# Reshaping a nanobody against endoribonuclease YbeY

The nanobody covered a surface formed by a helix, neighboring strands and a loop on endoribonuclease YbeY from a candidate division KSB1 bacterium. Leucines and phenylalanines made a hydrophobic patch across the helix and strands, with charged residues along its border.

Target sequence: MAGLLEKIWQAHGANAAEVEVQFVAEAMICSLHEQFLQDPSPTDIITFDLGVTPDHRRLALLCICPAVAARHARRFHTTLRREIHRLIVHGILHLLGYDDHDPGRRRRMRYRERAILKQLAV

Starting nanobody: QVQLVESGGGLVQAGGSLRLSCAASGYTFDKAAAGWFRQAPGKEREGVAAMFFLIGVTLYADSVKGRFTISRDKGKNTVYLQMDSLKPEDTATYYCAAPRPFTFDGNYKHWGQGTQVTVSS

Predicted starting complex, target first:
Amino acid sequence: MAGLLEKIWQAHGANAAEVEVQFVAEAMICSLHEQFLQDPSPTDIITFDLGVTPDHRRLALLCICPAVAARHARRFHTTLRREIHRLIVHGILHLLGYDDHDPGRRRRMRYRERAILKQLAV
Amino acid sequence: QVQLVESGGGLVQAGGSLRLSCAASGYTFDKAAAGWFRQAPGKEREGVAAMFFLIGVTLYADSVKGRFTISRDKGKNTVYLQMDSLKPEDTATYYCAAPRPFTFDGNYKHWGQGTQVTVSS
Repeated sequence: MAGLLEKIWQAHGANAAEVEVQFVAEAMICSLHEQFLQDPSPTDIITFDLGVTPDHRRLALLCICPAVAARHARRFHTTLRREIHRLIVHGILHLLGYDDHDPGRRRRMRYRERAILKQLAV
Repeated sequence: QVQLVESGGGLVQAGGSLRLSCAASGYTFDKAAAGWFRQAPGKEREGVAAMFFLIGVTLYADSVKGRFTISRDKGKNTVYLQMDSLKPEDTATYYCAAPRPFTFDGNYKHWGQGTQVTVSS
């Protein structure tokens, strides 16, 4: 995981966040979803942004459910590994201020996401 | 209604230790998360440690890793920050807060008044 995160930062051009990734079972992600977002349905990722640190990076926790990610990978004819990488990159871009609230911002975010994932695959 | 009260700050020499406490009323740490933050004069508030109770995960800023330890007392609805090997750059007002999942907009609703930590060289 540390090696993957290092590669993401190299592709992004700067290390802007101190990120922990936790993989959790479906029952646990549903409990987190209900506890923090009042929605007990399964989700693939929940991101906790803990603010800027003394090192001027954001401290964050990404909780990922491999079971949900695996179902998504099968539906979209890709691998679990690629889907997990996509979720981590997606979560990090949100932490860095990218968003998908409107078509322009969503397009910019998807372009950046795809560019980073391409570098990781090579 | 929700109150967070920090205590345990003080003046300490470099290399020394302090233990901060955060007691909550109207809010239960047991099913949520708690964070410790600090702010020095003229600087932005900074996150230093957090604990997620449901999944048993703790996080630390790299600059405090190995020196600071976050913990809790389930029976007292209290979270602690043990600060060892203190340095002058750790001088700040320390706050506890309850973090929320970030889906894009501000996450912390309740802050305590803070407790001053001063580390002399």

All structures were computed, and each outcome came from a structure prediction model's scoring of the interface rather than from measurement. Each mutant was made from the running best and compared with it. Numbering is sequential along each chain and follows no antibody scheme.

## F52L

The CDR2 replacement F52L was predicted to diminish binding greatly. The phenylalanine had rested against target F48, L50 and L61, whereas with leucine the model could not place the nanobody reliably. This hydrophobic patch may need the broad aromatic ring. The starting design remained the running best.

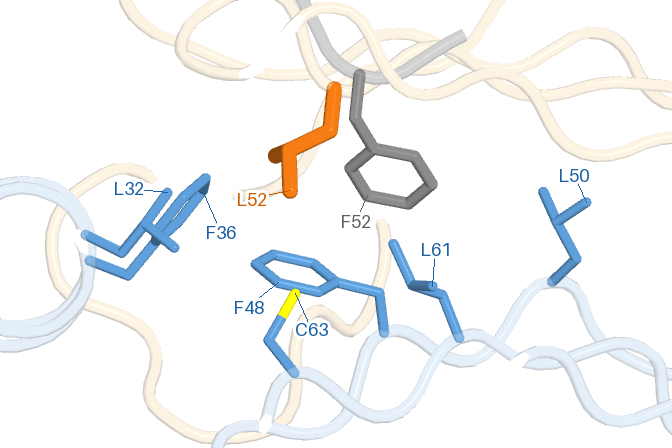
F52L is shown near target F48, L50 and L61, with the old side chain gray, the new one orange and target residues blue. Each close-up shows one of several predicted models, with close polar atoms joined by dashes; the description keeps to bonds found in a majority of the models.

## A32G

A32G, in CDR1, was superior by the score and became the running best. Alanine and glycine both only grazed target Q35 and F36, and binder F104 lost its contact with target H94. These contacts did not explain the gain.

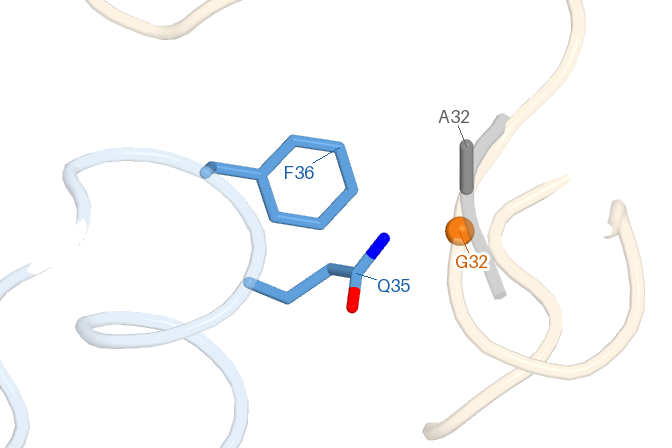
A32G is shown beside target Q35 and F36.

## F102T/T103N

The CDR3 mutant F102T/T103N was more likely to bind, by the model, and was carried forward. Binder position 102 kept its backbone hydrogen bond with target T47, while its packing moved from T47 to D49. Binder N103 now brushed target L37, and binder F104 packed against it. Small polar residues may suit this strand edge, although neither replacement was tested alone.

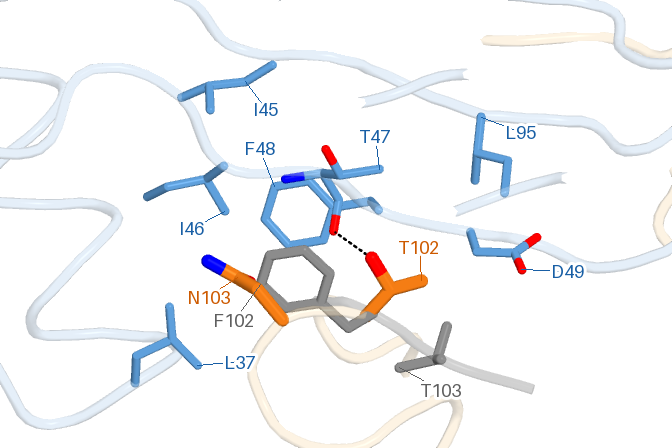
F102T/T103N is shown with target L37, T47 and D49.

## L59R/P99S/P101T

Combining L59R in CDR2 with P99S/P101T in CDR3 gave a mutant far inferior by the score, and it was discarded. The arginine formed salt bridges with target E18 and E20 but gave up the leucine's packing on target L50 and L61. Binder position 99 also lost target L50. Proline 101 had nestled among target F36, L37, I46 and F48, yet threonine only grazed F36, and the nanobody shifted. The salt bridges apparently could not repay the lost hydrophobic packing.

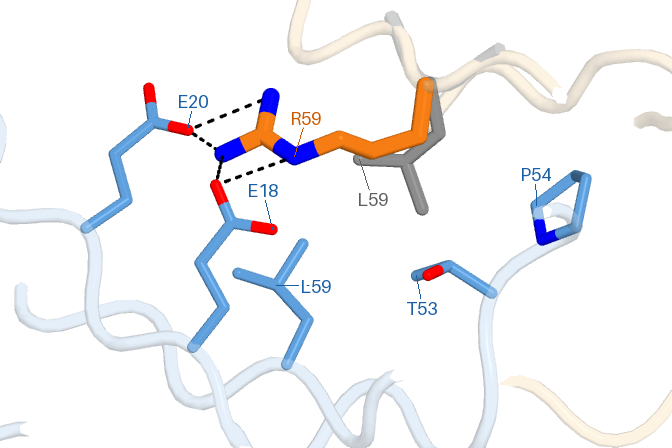
L59R is shown near target E18, E20 and L59, with the old binder laid onto the new pose.

## G32R/P99M/R100Y

G32R in CDR1, together with P99M/R100Y in CDR3, was predicted to boost binding, and this mutant became the running best. Unlike glycine, binder R32 packed against target F36 and hydrogen-bonded to the backbone of target Q35. Methionine preserved the proline's contact with target L50, while binder position 100 stayed peripheral. Binder F37 and L54 also gained packing on target L50 and M28, respectively. Fuller coverage of the hydrophobic patch may have helped, but no single replacement could be credited.

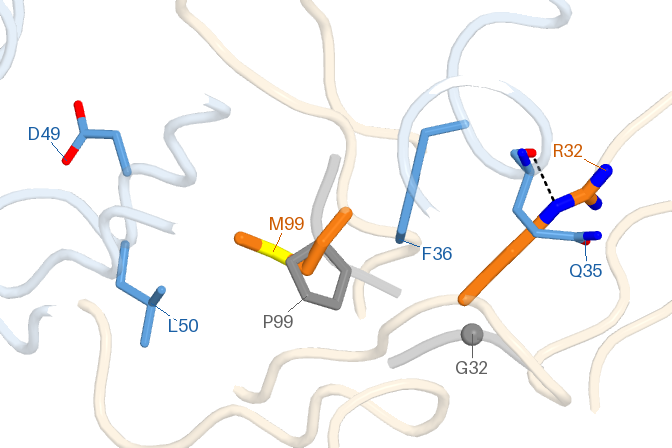
G32R and P99M are shown with target Q35, F36, D49 and L50.

## M99L/Y100V/F104G

The CDR3 mutant M99L/Y100V/F104G was comparable by the score and was not kept. Leucine still reached target L50, and valine stayed at the margin. Glycine removed the phenylalanine's packing on target H33, L37 and I46, and binder R32 lost its hydrogen bond. Those contacts seemed dispensable, unless the other changes compensated.

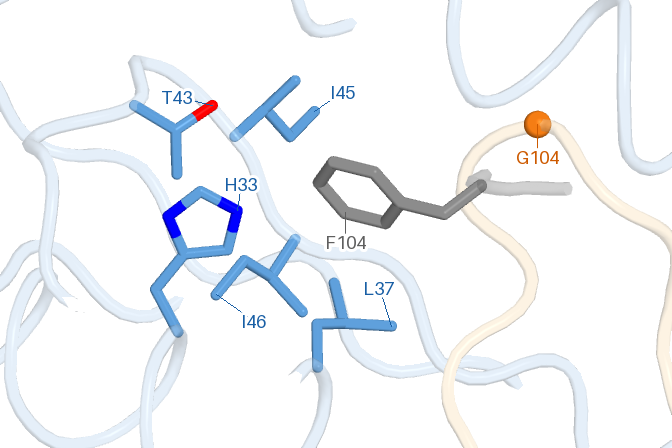
F104G is shown near target H33, L37 and I46.

## R32K/L59G

With R32K in CDR1 and L59G in CDR2, the nanobody was much less likely to bind, by the model, so the running best stood. Lysine retained packing on target F36 but lost the bond to Q35. Glycine abandoned the leucine's contacts with target E20, L59 and L61, and the nanobody adopted a different pose. Losing that support on the strands was a plausible, though unisolated, cause.

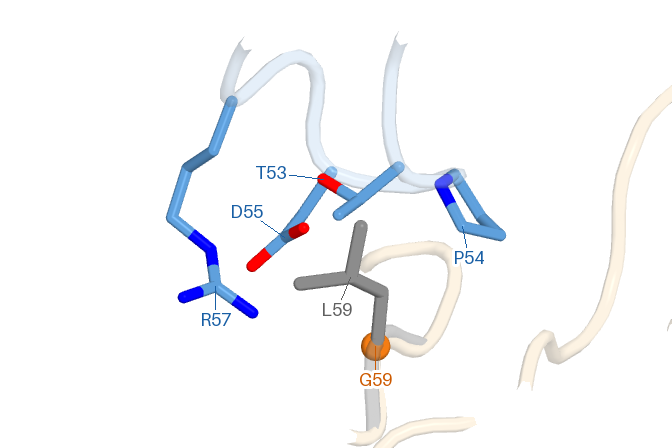
L59G is shown near target T53, P54, D55 and R57, with the old binder laid onto the new pose.

## P101W

P101W, in CDR3, was inferior by the score and was dropped. Tryptophan kept target F36 and F48 and reached L50, but lost L37 and I46. Next door, binder T102 lost its hydrogen bonds to target T47 and its packing on D49. The compact, rigid proline probably held the loop against the strand in a way that the bulky indole could not.

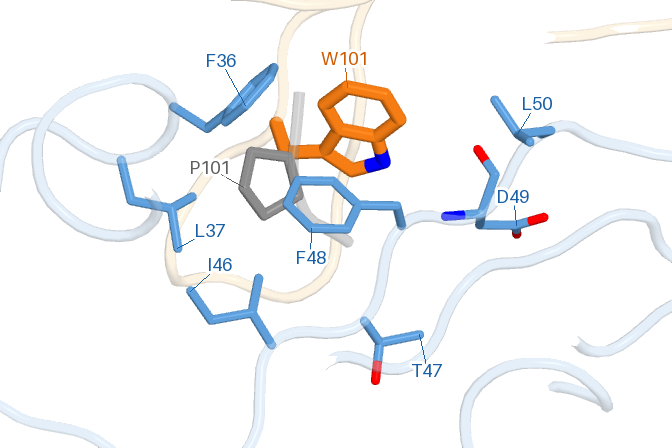
P101W is shown among target F36, L37, I46, T47, F48 and L50.

## A33M/N107T

A33M in CDR1 with N107T in CDR3 left predicted binding about the same, and neither was retained. Methionine lay against target F36, as alanine had. Binder position 107, previously without a lasting contact, hydrogen-bonded to the backbone of target T47 and D49. Losses elsewhere, including binder T102's packing on target D49, may have offset these gains.

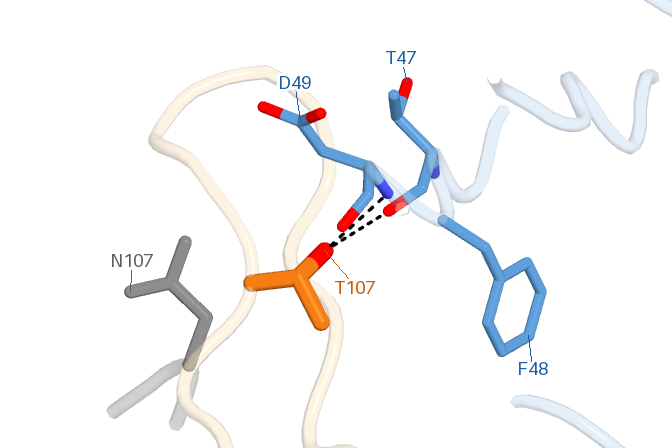
N107T is shown beside target T47, F48 and D49, with the old binder laid onto the new pose.

## V57T/L59W

The CDR2 pair V57T/L59W was predicted to diminish binding sharply and was rejected. Threonine exchanged packing on target Q22 for a hydrogen bond. Tryptophan kept target L59 and gained L50 but lost E20 and L61, while the binder's framework lost contacts with target T53, P54 and D55. The large ring may have disturbed the framework's seating, although V57T could have contributed.

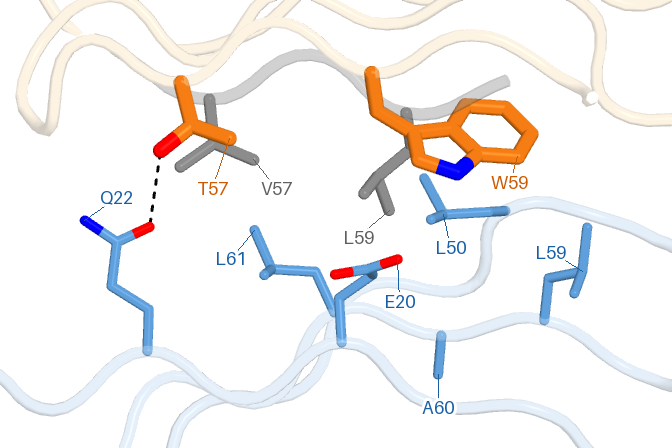
V57T/L59W is shown with target E20, Q22, L50, L59 and L61.

## T102N

The CDR3 mutant T102N was about as likely to bind, by the model, so threonine stayed. Asparagine preserved the backbone pairing with target T47 and the packing on D49, while a further hydrogen bond to T47 gave way to packing. The main chain appeared to matter more than the choice between these side chains.

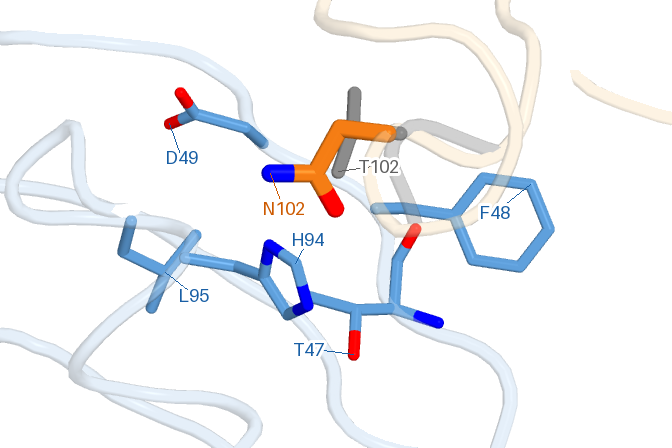
T102N is shown beside target T47, F48 and D49.

## Y27R/Y100K

Y27R in CDR1 with Y100K in CDR3 was inferior by the score and was set aside. Both tyrosines had only skimmed target F36. Arginine made no lasting contact, and lysine grazed F36 but no longer F48. Elsewhere, binder R32 lost its bond to target Q35, and binder K65 its salt bridge with target E18. Added charge beside the hydrophobic patch may have been unfavorable, but such light contacts left the cause uncertain.

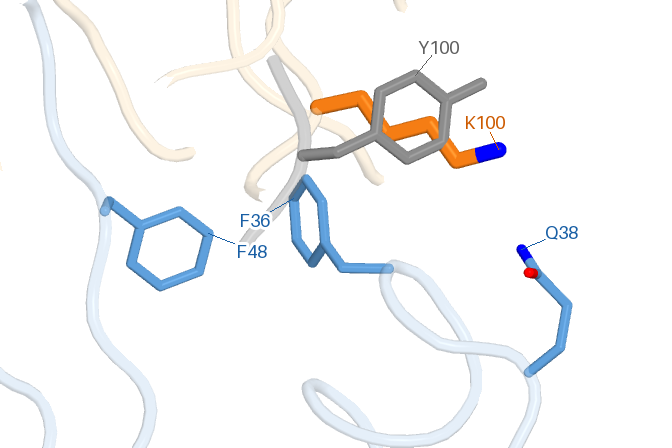
Y100K is shown near target F36, Q38 and F48.

## R32W/F52W/P101I

R32W/F52W/P101I, with a replacement in each CDR, was far less likely to bind, by the model, and was discarded. The former residues had together covered target F36, L37, I46, F48, L50 and L61. No reliable arrangement emerged for the mutant, so crowding by the larger side chains was only a conjecture.

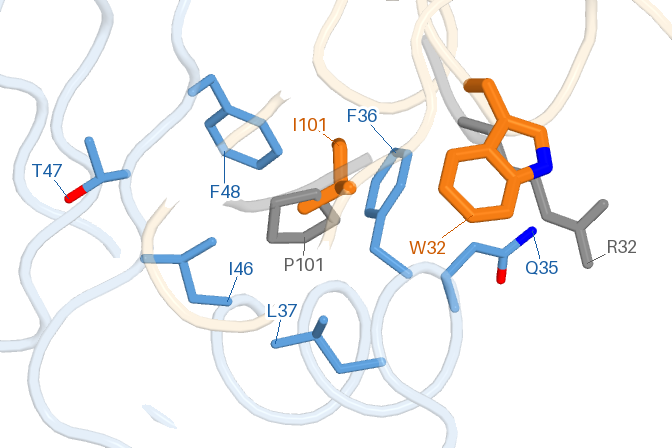
R32W and P101I are shown with target Q35, F36, L37, I46 and F48.

## A34G

A34G, in CDR1, was essentially equivalent by the score and was not adopted. Neither residue made a steady contact with the target, consistent with a position outside the interface.

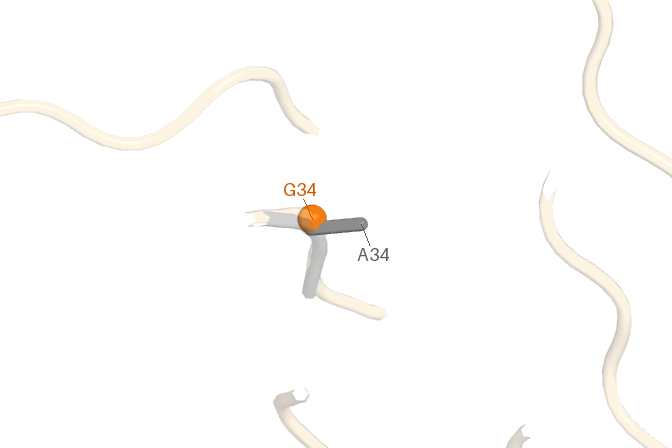
A34G is shown with no target residue close enough to be drawn.

## K109D

The CDR3 charge reversal K109D was predicted to leave binding much as it was, and lysine was retained. Its hydrogen bond to the backbone of target D49 disappeared with aspartate, suggesting that this bond contributed little.

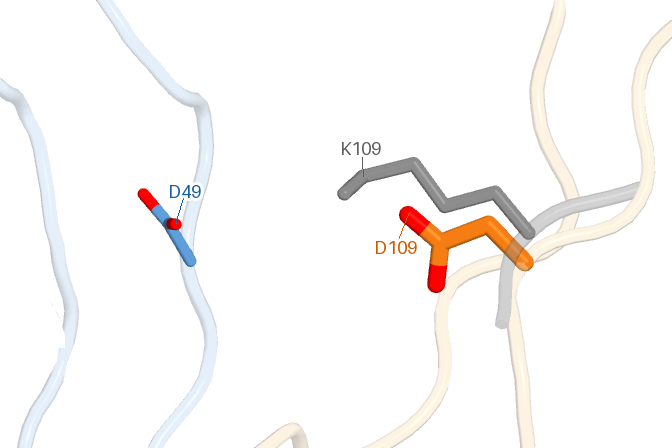
K109D is shown near target D49.

## L54F/T102Q/F104V

L54F in CDR2 with T102Q/F104V in CDR3 was on a par with the running best by the score and did not replace it. Binder position 54 kept target L32 and traded M28 and S31 for F36, F48 and C63. Glutamine preserved the backbone pairing with target T47, while valine lost the packing on target H33, L37 and I46. Gains and losses may have balanced.

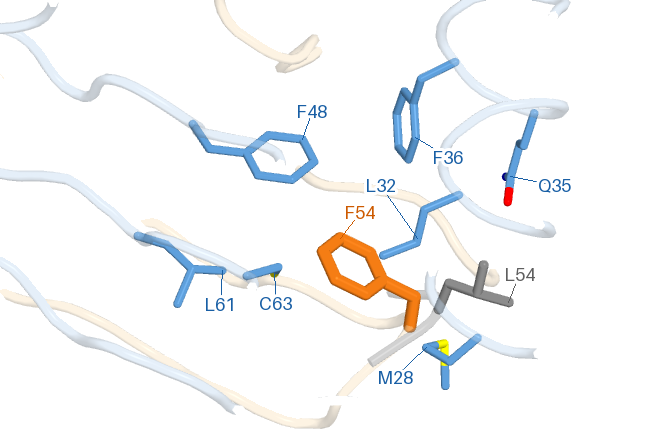
L54F is shown among target M28, L32, F36, F48 and C63.

## What the target wants from a binder

The overall best carried A32R/P99M/R100Y/F102T/T103N relative to the start. It was far superior by the score, and its interface was predicted with confidence.

Final nanobody: QVQLVESGGGLVQAGGSLRLSCAASGYTFDKRAAGWFRQAPGKEREGVAAMFFLIGVTLYADSVKGRFTISRDKGKNTVYLQMDSLKPEDTATYYCAAMYPTNFDGNYKHWGQGTQVTVSS

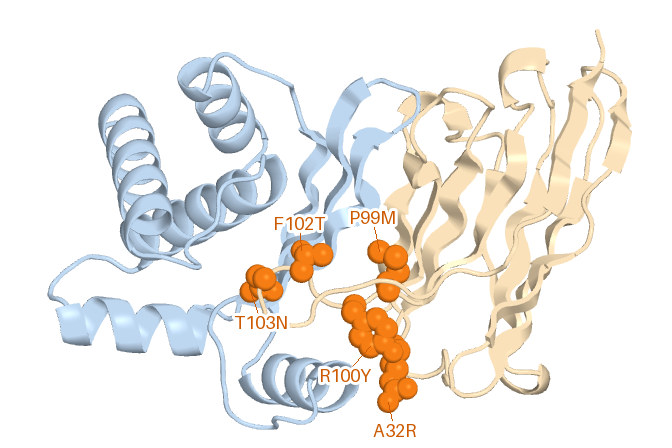
The final complex is shown with the target pale blue, the binder pale orange and side chains that differ from the start as orange spheres.

The predictions favored closely fitted hydrophobic side chains on the binder: phenylalanine at 52 over target F48, L50 and L61, and proline at 101 among target F36, L37, I46 and F48. Single replacements supported both. Leucine at binder position 59 also appeared important, since mutants with arginine, glycine or tryptophan there all scored far lower, though each carried other changes.

Around this core, the model favored backbone pairing between binder position 102 and target T47, with threonine or asparagine serving similarly. Binder R32 against target F36 and an aliphatic residue at 99 against target L50 belonged to the favored combination, while binder positions 34, 104 and 109 seemed tolerant. The predictions argued against shrinking, enlarging or charging the core side chains, even when doing so added hydrogen bonds or salt bridges.